# Substitutions in a minibinder against a GNAT family acetyltransferase

The target was a putative GNAT family acetyltransferase from Rhodospirillales, possibly one domain of the full protein.

Target sequence: MNSASTLPFLSHRPLADGDIPTICGFPRSAEELYFLFPRAVWPLTADQVRATLGTRRDPTVVTLSENGRDRVVGYANYATFEDGRTASIGNVSVDPALRRRGIAEYLVRTMIGRAFDHHRLPELTLYCFNTNTPALLLYAKLGLTPIALETRVTPWGEPIALFKLRMDRASWHSVSRIAA

Starting binder, 73 residues: GKLTKKEQKILEILKKGLRKEIQKFKDYRAAGDEDAAQEQKNNVKLLFEIFVFHFRKSKSAMAQLRELEKQVD

The site on the target spanned a helix (Thr133 to Lys141), strands (Thr145 to Thr151 and Glu158 to Phe163) and the loop residues Arg100 and Asn130. All structures and binding outcomes here were computed predictions, and none was measured.

## 1. Ile10 to Leu and Phe53 to Tyr

Ile10, in the binder's first helix, rested on target Thr151, while Phe53, in its second, covered target Pro146, Ile147 and Ala148. Should both substitutions be adopted, the prediction ran, the target would be held more tightly than by the starting binder. They were carried forward.

Leu10 reached target Leu149 as well as Thr151, and Tyr53 lost Ala148. Leucine's added hydrophobic contact may have helped, though neither substitution was tested alone.

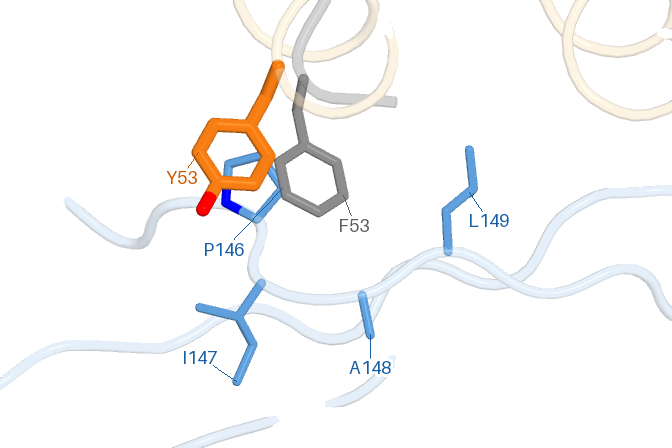
Binder Phe53 to Tyr beside target Pro146 to Leu149, with the old side chain gray, the new one orange and target residues blue. Dashes in these pictures mark polar contacts in a single prediction; the text follows the consensus of the predictions, so the two can differ.

## 2. Ile13 to Val and Leu46 to Tyr

Binder Ile13, in the first helix, touched target Pro159 and Ile160; Leu46, in the second, met target Leu137, Ala140 and Lys141. The model suggested that the pair left affinity far lower than before, and it was dropped.

Val13 added target Ala161, but Tyr46 retained only Leu137, and binder Tyr53 lost target Ile147. The ring may have been too bulky beside the target helix, although shortening residue 13 could also have contributed.

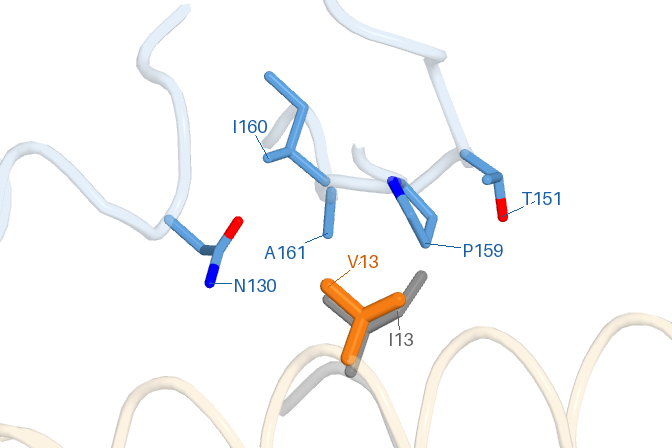
Binder Ile13 to Val beside target Pro159, Ile160 and Ala161.

## 3. Asn43 to Asp and His54 to Gln

In the binder's second helix, Asn43 lay against target Leu137 and His54 against target Leu149. This variant was expected to bind about as tightly as the best design so far, which remained design 1.

Both contacts survived, and Asp43 formed a salt bridge with target Lys141. The cost of drawing those charges out of water may have offset their attraction.

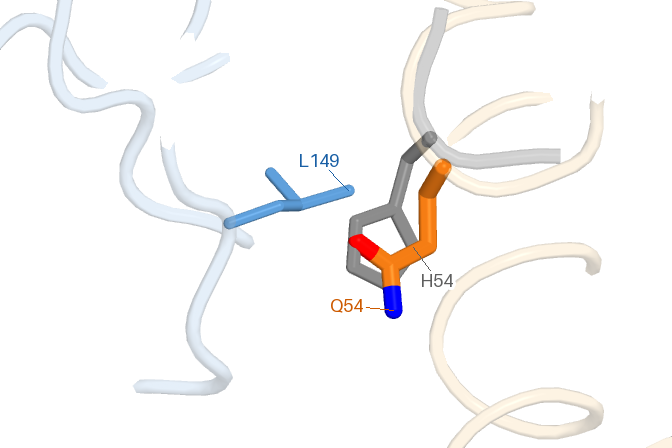
Binder His54 to Gln beside target Leu149.

## 4. Leu10 to Trp and Ile13 to Phe

Binder Leu10 contacted target Leu149 and Thr151, and Ile13, a turn along, contacted target Pro159 and Ile160. In the double mutant, predicted binding was greatly diminished, so design 1 stood.

The binder could not be placed reliably, leaving no contacts to interpret. Two aromatic rings plausibly needed more room than the target strands offered.

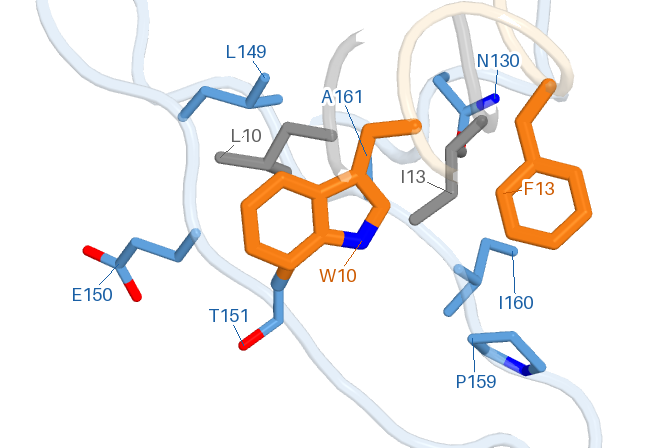
Binder Leu10 to Trp and Ile13 to Phe near target Leu149, Thr151, Pro159 and Ile160.

## 5. Glu21 to His and Leu47 to Ala

Binder Glu21, in the first helix, touched target Thr133, while Leu47, in the second, sat among target Thr133, Leu136 and Leu137. Placed in the best design so far, the pair seemed strongly unfavorable to modelled binding and was discarded.

No dependable bound arrangement emerged. Alanine probably left a hydrophobic patch uncovered, but its effect could not be separated from the loss of the glutamate.

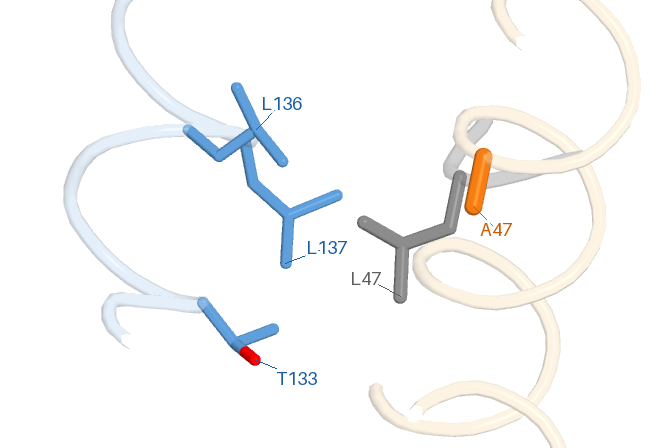
Binder Leu47 to Ala, laid onto the earlier design's pose, beside target Thr133, Leu136 and Leu137.

## 6. Leu46 to Gly and Tyr53 to Phe

Binder Leu46 faced target Leu137, Ala140 and Lys141, and Tyr53 lay on target Pro146 and Ile147. Were these substitutions adopted, the model indicated, the target would be held more tightly. This became the best design so far.

Gly46 only grazed Leu137, and the restored Phe53 met target Thr145 and Pro146. Binder Leu14 and Phe55 both gained target Leu149, and binder Glu39 formed a salt bridge with target Arg100. Glycine usually destabilizes a helix, but removing bulk here may have let the binder settle more favorably. The change at 53 could have shared in the gain.

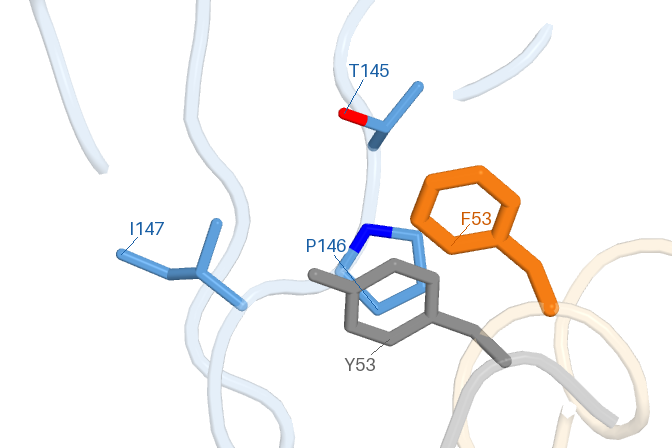
Binder Tyr53 to Phe beside target Thr145, Pro146 and Ile147.

## 7. Leu10 to Met and His54 to Arg

Binder Leu10 now spanned target Leu149, Glu150 and Thr151, and His54 touched target Ala148 and Leu149. The model suggested that the pair left affinity about where it was, and design 6 was retained.

Met10 lost Thr151, while Arg54 made a hydrogen bond to the Leu149 backbone. Among other shifts, binder Ile13 picked up target Thr151 and binder Leu47 left target Leu137. Gains and losses apparently balanced.

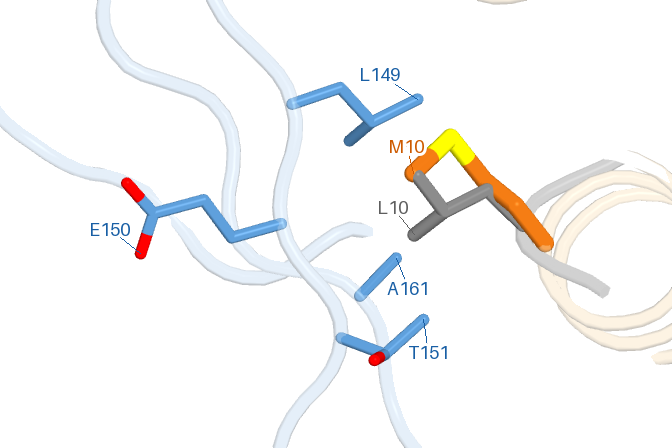
Binder Leu10 to Met beside target Leu149, Glu150 and Thr151.

## 8. Leu10 to Ile and Phe53 to Lys

Binder Leu10 lay along target Leu149 to Thr151, and Phe53 covered target Thr145 and Pro146. The variant was expected to bind about as tightly as design 6 and was not kept.

Ile10 held Leu149 and Thr151, and Lys53 held Pro146. Lysine's hydrocarbon stem may have stood in for the ring, suggesting that position 53 did not need to be aromatic.

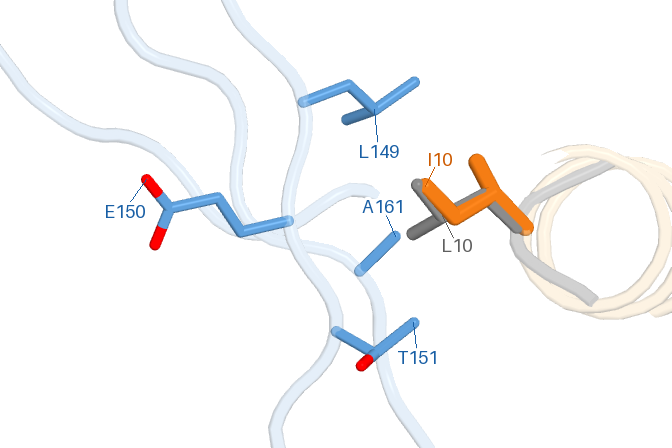
Binder Leu10 to Ile beside target Leu149, Glu150 and Thr151.

## 9. Lys9 to Tyr and Leu10 to Val

Binder Lys9 only brushed target Thr151, at the end of the stretch covered by its neighbor Leu10. In this mutant, computed binding was essentially preserved, and design 6 stayed in place.

Tyr9 and binder Ile13 both settled on Thr151, while Val10 kept target Leu149 and Thr151 but lost Glu150. The extra packing may have compensated for the shorter side chain.

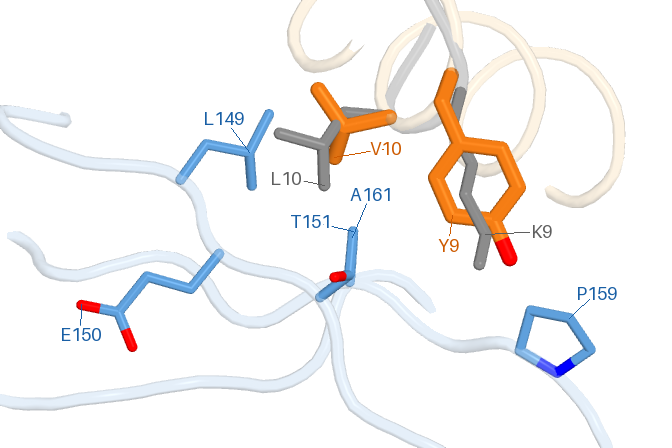
Binder Lys9 to Tyr and Leu10 to Val near target Leu149, Glu150 and Thr151.

## 10. Leu14 to Arg and Ile50 to Arg

Binder Leu14, in the first helix, touched target Asn130, Leu149 and Phe163; Ile50, in the second, touched target Leu136, Ala140 and Phe163. In the best design so far, the pair appeared highly unfavorable to predicted binding and was set aside.

The model found no trustworthy placement. Two long, charged side chains were probably hard to bury against this largely hydrophobic surface.

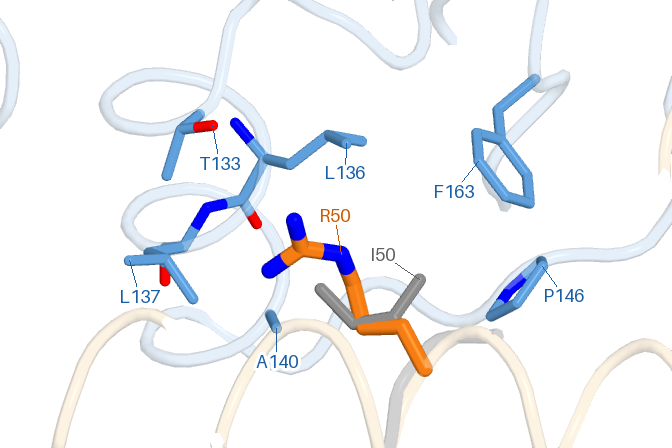
Binder Ile50 to Arg, laid onto the earlier design's pose, near target Leu136, Ala140 and Phe163.

## 11. Leu10 to Thr and His54 to Trp

Binder Leu10 met target Leu149 to Thr151, and His54 met target Ala148 and Leu149. With both replaced, the target was predicted to be held about equally tightly, so neither substitution was adopted.

Thr10 kept only Leu149, whereas Trp54 spread across target Pro146 to Leu149. The broad ring may have made up for the smaller threonine, or both positions were simply tolerant.

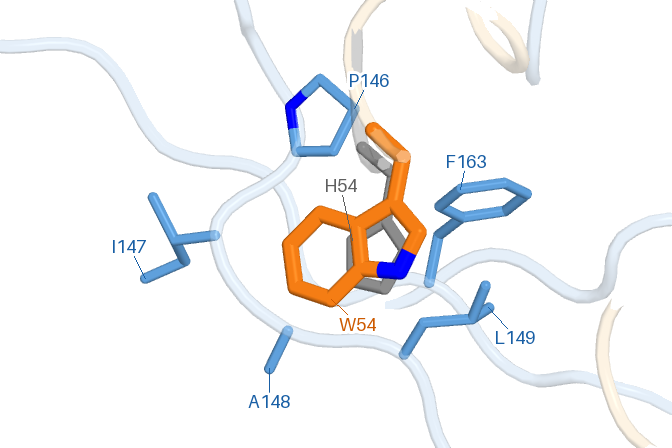
Binder His54 to Trp beside target Pro146 to Leu149 and Phe163.

## 12. Leu10 to Lys and Ile13 to Gln

Binder Leu10 rested on target Leu149 to Thr151, and Ile13 on target Pro159 to Ala161. The model suggested that these substitutions left affinity far below that of design 6, and they were dropped.

The bound position was too uncertain to read. Charged and polar ends likely suited these strands poorly where hydrocarbon side chains had covered them.

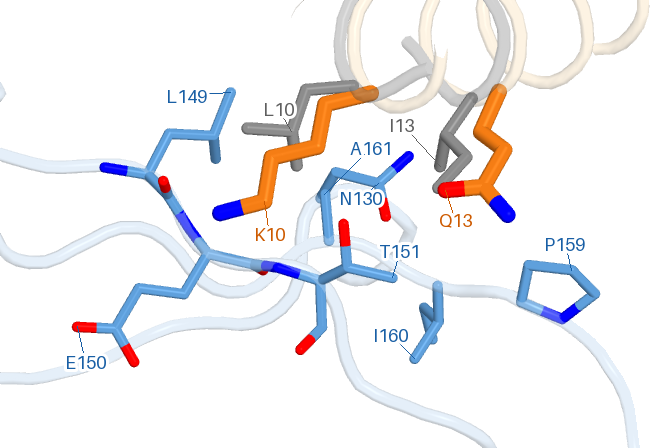
Binder Leu10 to Lys and Ile13 to Gln, laid onto the earlier design's pose, near target Leu149 to Thr151 and Pro159 to Ala161.

## 13. Arg29 to Lys and Phe51 to Lys

Binder Arg29, in the first helix, had no lasting target contact, while Phe51, in the second, leaned on target Phe163. The variant was expected to bind more weakly than the best design so far and was not kept.

Lys29 also lacked a steady partner, and Lys51 only skimmed target Asn130 and Phe163. Binder Leu10, Phe53 and His54 shifted or shed contacts too. Lost aromatic packing at 51 was the likelier cause, though it was not isolated.

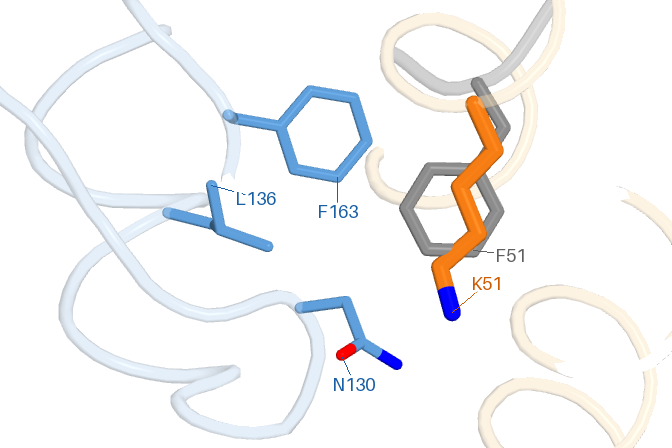
Binder Phe51 to Lys near target Asn130, Leu136 and Phe163.

## 14. Ile50 to Leu and Phe53 to Met

Binder Ile50 sat against target Leu136, Ala140 and Phe163, and Phe53 against target Thr145 and Pro146. The mutant's predicted binding was roughly preserved, and design 6 again stood.

Leu50 touched Leu136 and Pro146, and Met53 kept the ring's partners. Staying hydrophobic at a similar size was apparently sufficient.

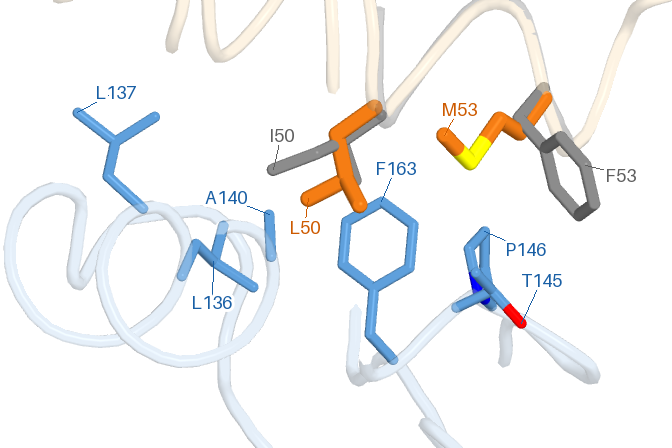
Binder Ile50 to Leu and Phe53 to Met near target Leu136, Ala140, Thr145, Pro146 and Phe163.

## 15. Phe48 to Val and Met62 to Lys

Neither Phe48, in the binder's second helix, nor Met62, in its third, touched the target consistently. Placed in the best design so far, the pair seemed favorable to predicted binding and was carried forward.

The new residues made no steady target contact either, and binder Phe55 lost target Leu149. The contacts did not explain the gain.

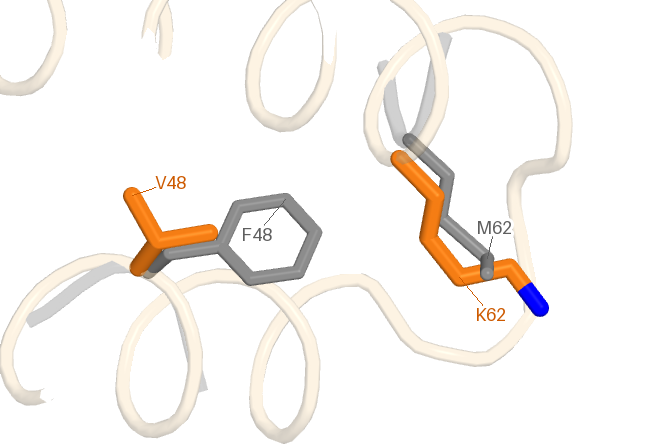
Binder Phe48 to Val and Met62 to Lys, with no target residue close enough to draw.

## The best design and what the predictions favored

Design 15 was best overall and was predicted to bind far better than the start. It carried Ile10 to Leu, Leu46 to Gly, Phe48 to Val and Met62 to Lys.

Final sequence: GKLTKKEQKLLEILKKGLRKEIQKFKDYRAAGDEDAAQEQKNNVKGLVEIFVFHFRKSKSAKAQLRELEKQVD

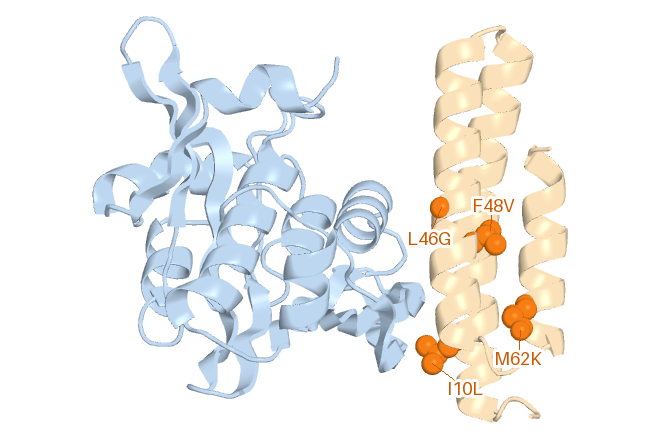
The final complex, with the target pale blue, the binder pale orange and side chains that differ from the start as orange spheres.

The predictions favored a hydrophobic face built from two binder helices. At its center, aliphatic Leu14, Leu47 and Ile50 and aromatic Phe51 together covered target Leu136, Leu137, Leu149 and Phe163. Along the target strands, binder position 10 suited a moderately sized, uncharged side chain. Position 13 appeared safest as isoleucine, since every design that changed it fared far worse, although always alongside another substitution.

Polar contacts lined the rim in the final model: binder Lys16 and Lys20 paired with target Glu158, binder Glu39 paired with target Arg100, and binder Glu21 hydrogen-bonded to target Thr133. Binder positions 53 and 54 accepted varied chemistry, and glycine at 46 accompanied an improvement.

Within the limits of paired substitutions, the predictions argued against aromatic bulk at binder positions 10, 13 and 46, against trimming Leu47, and against positive charge at 10, 14, 50 or 51.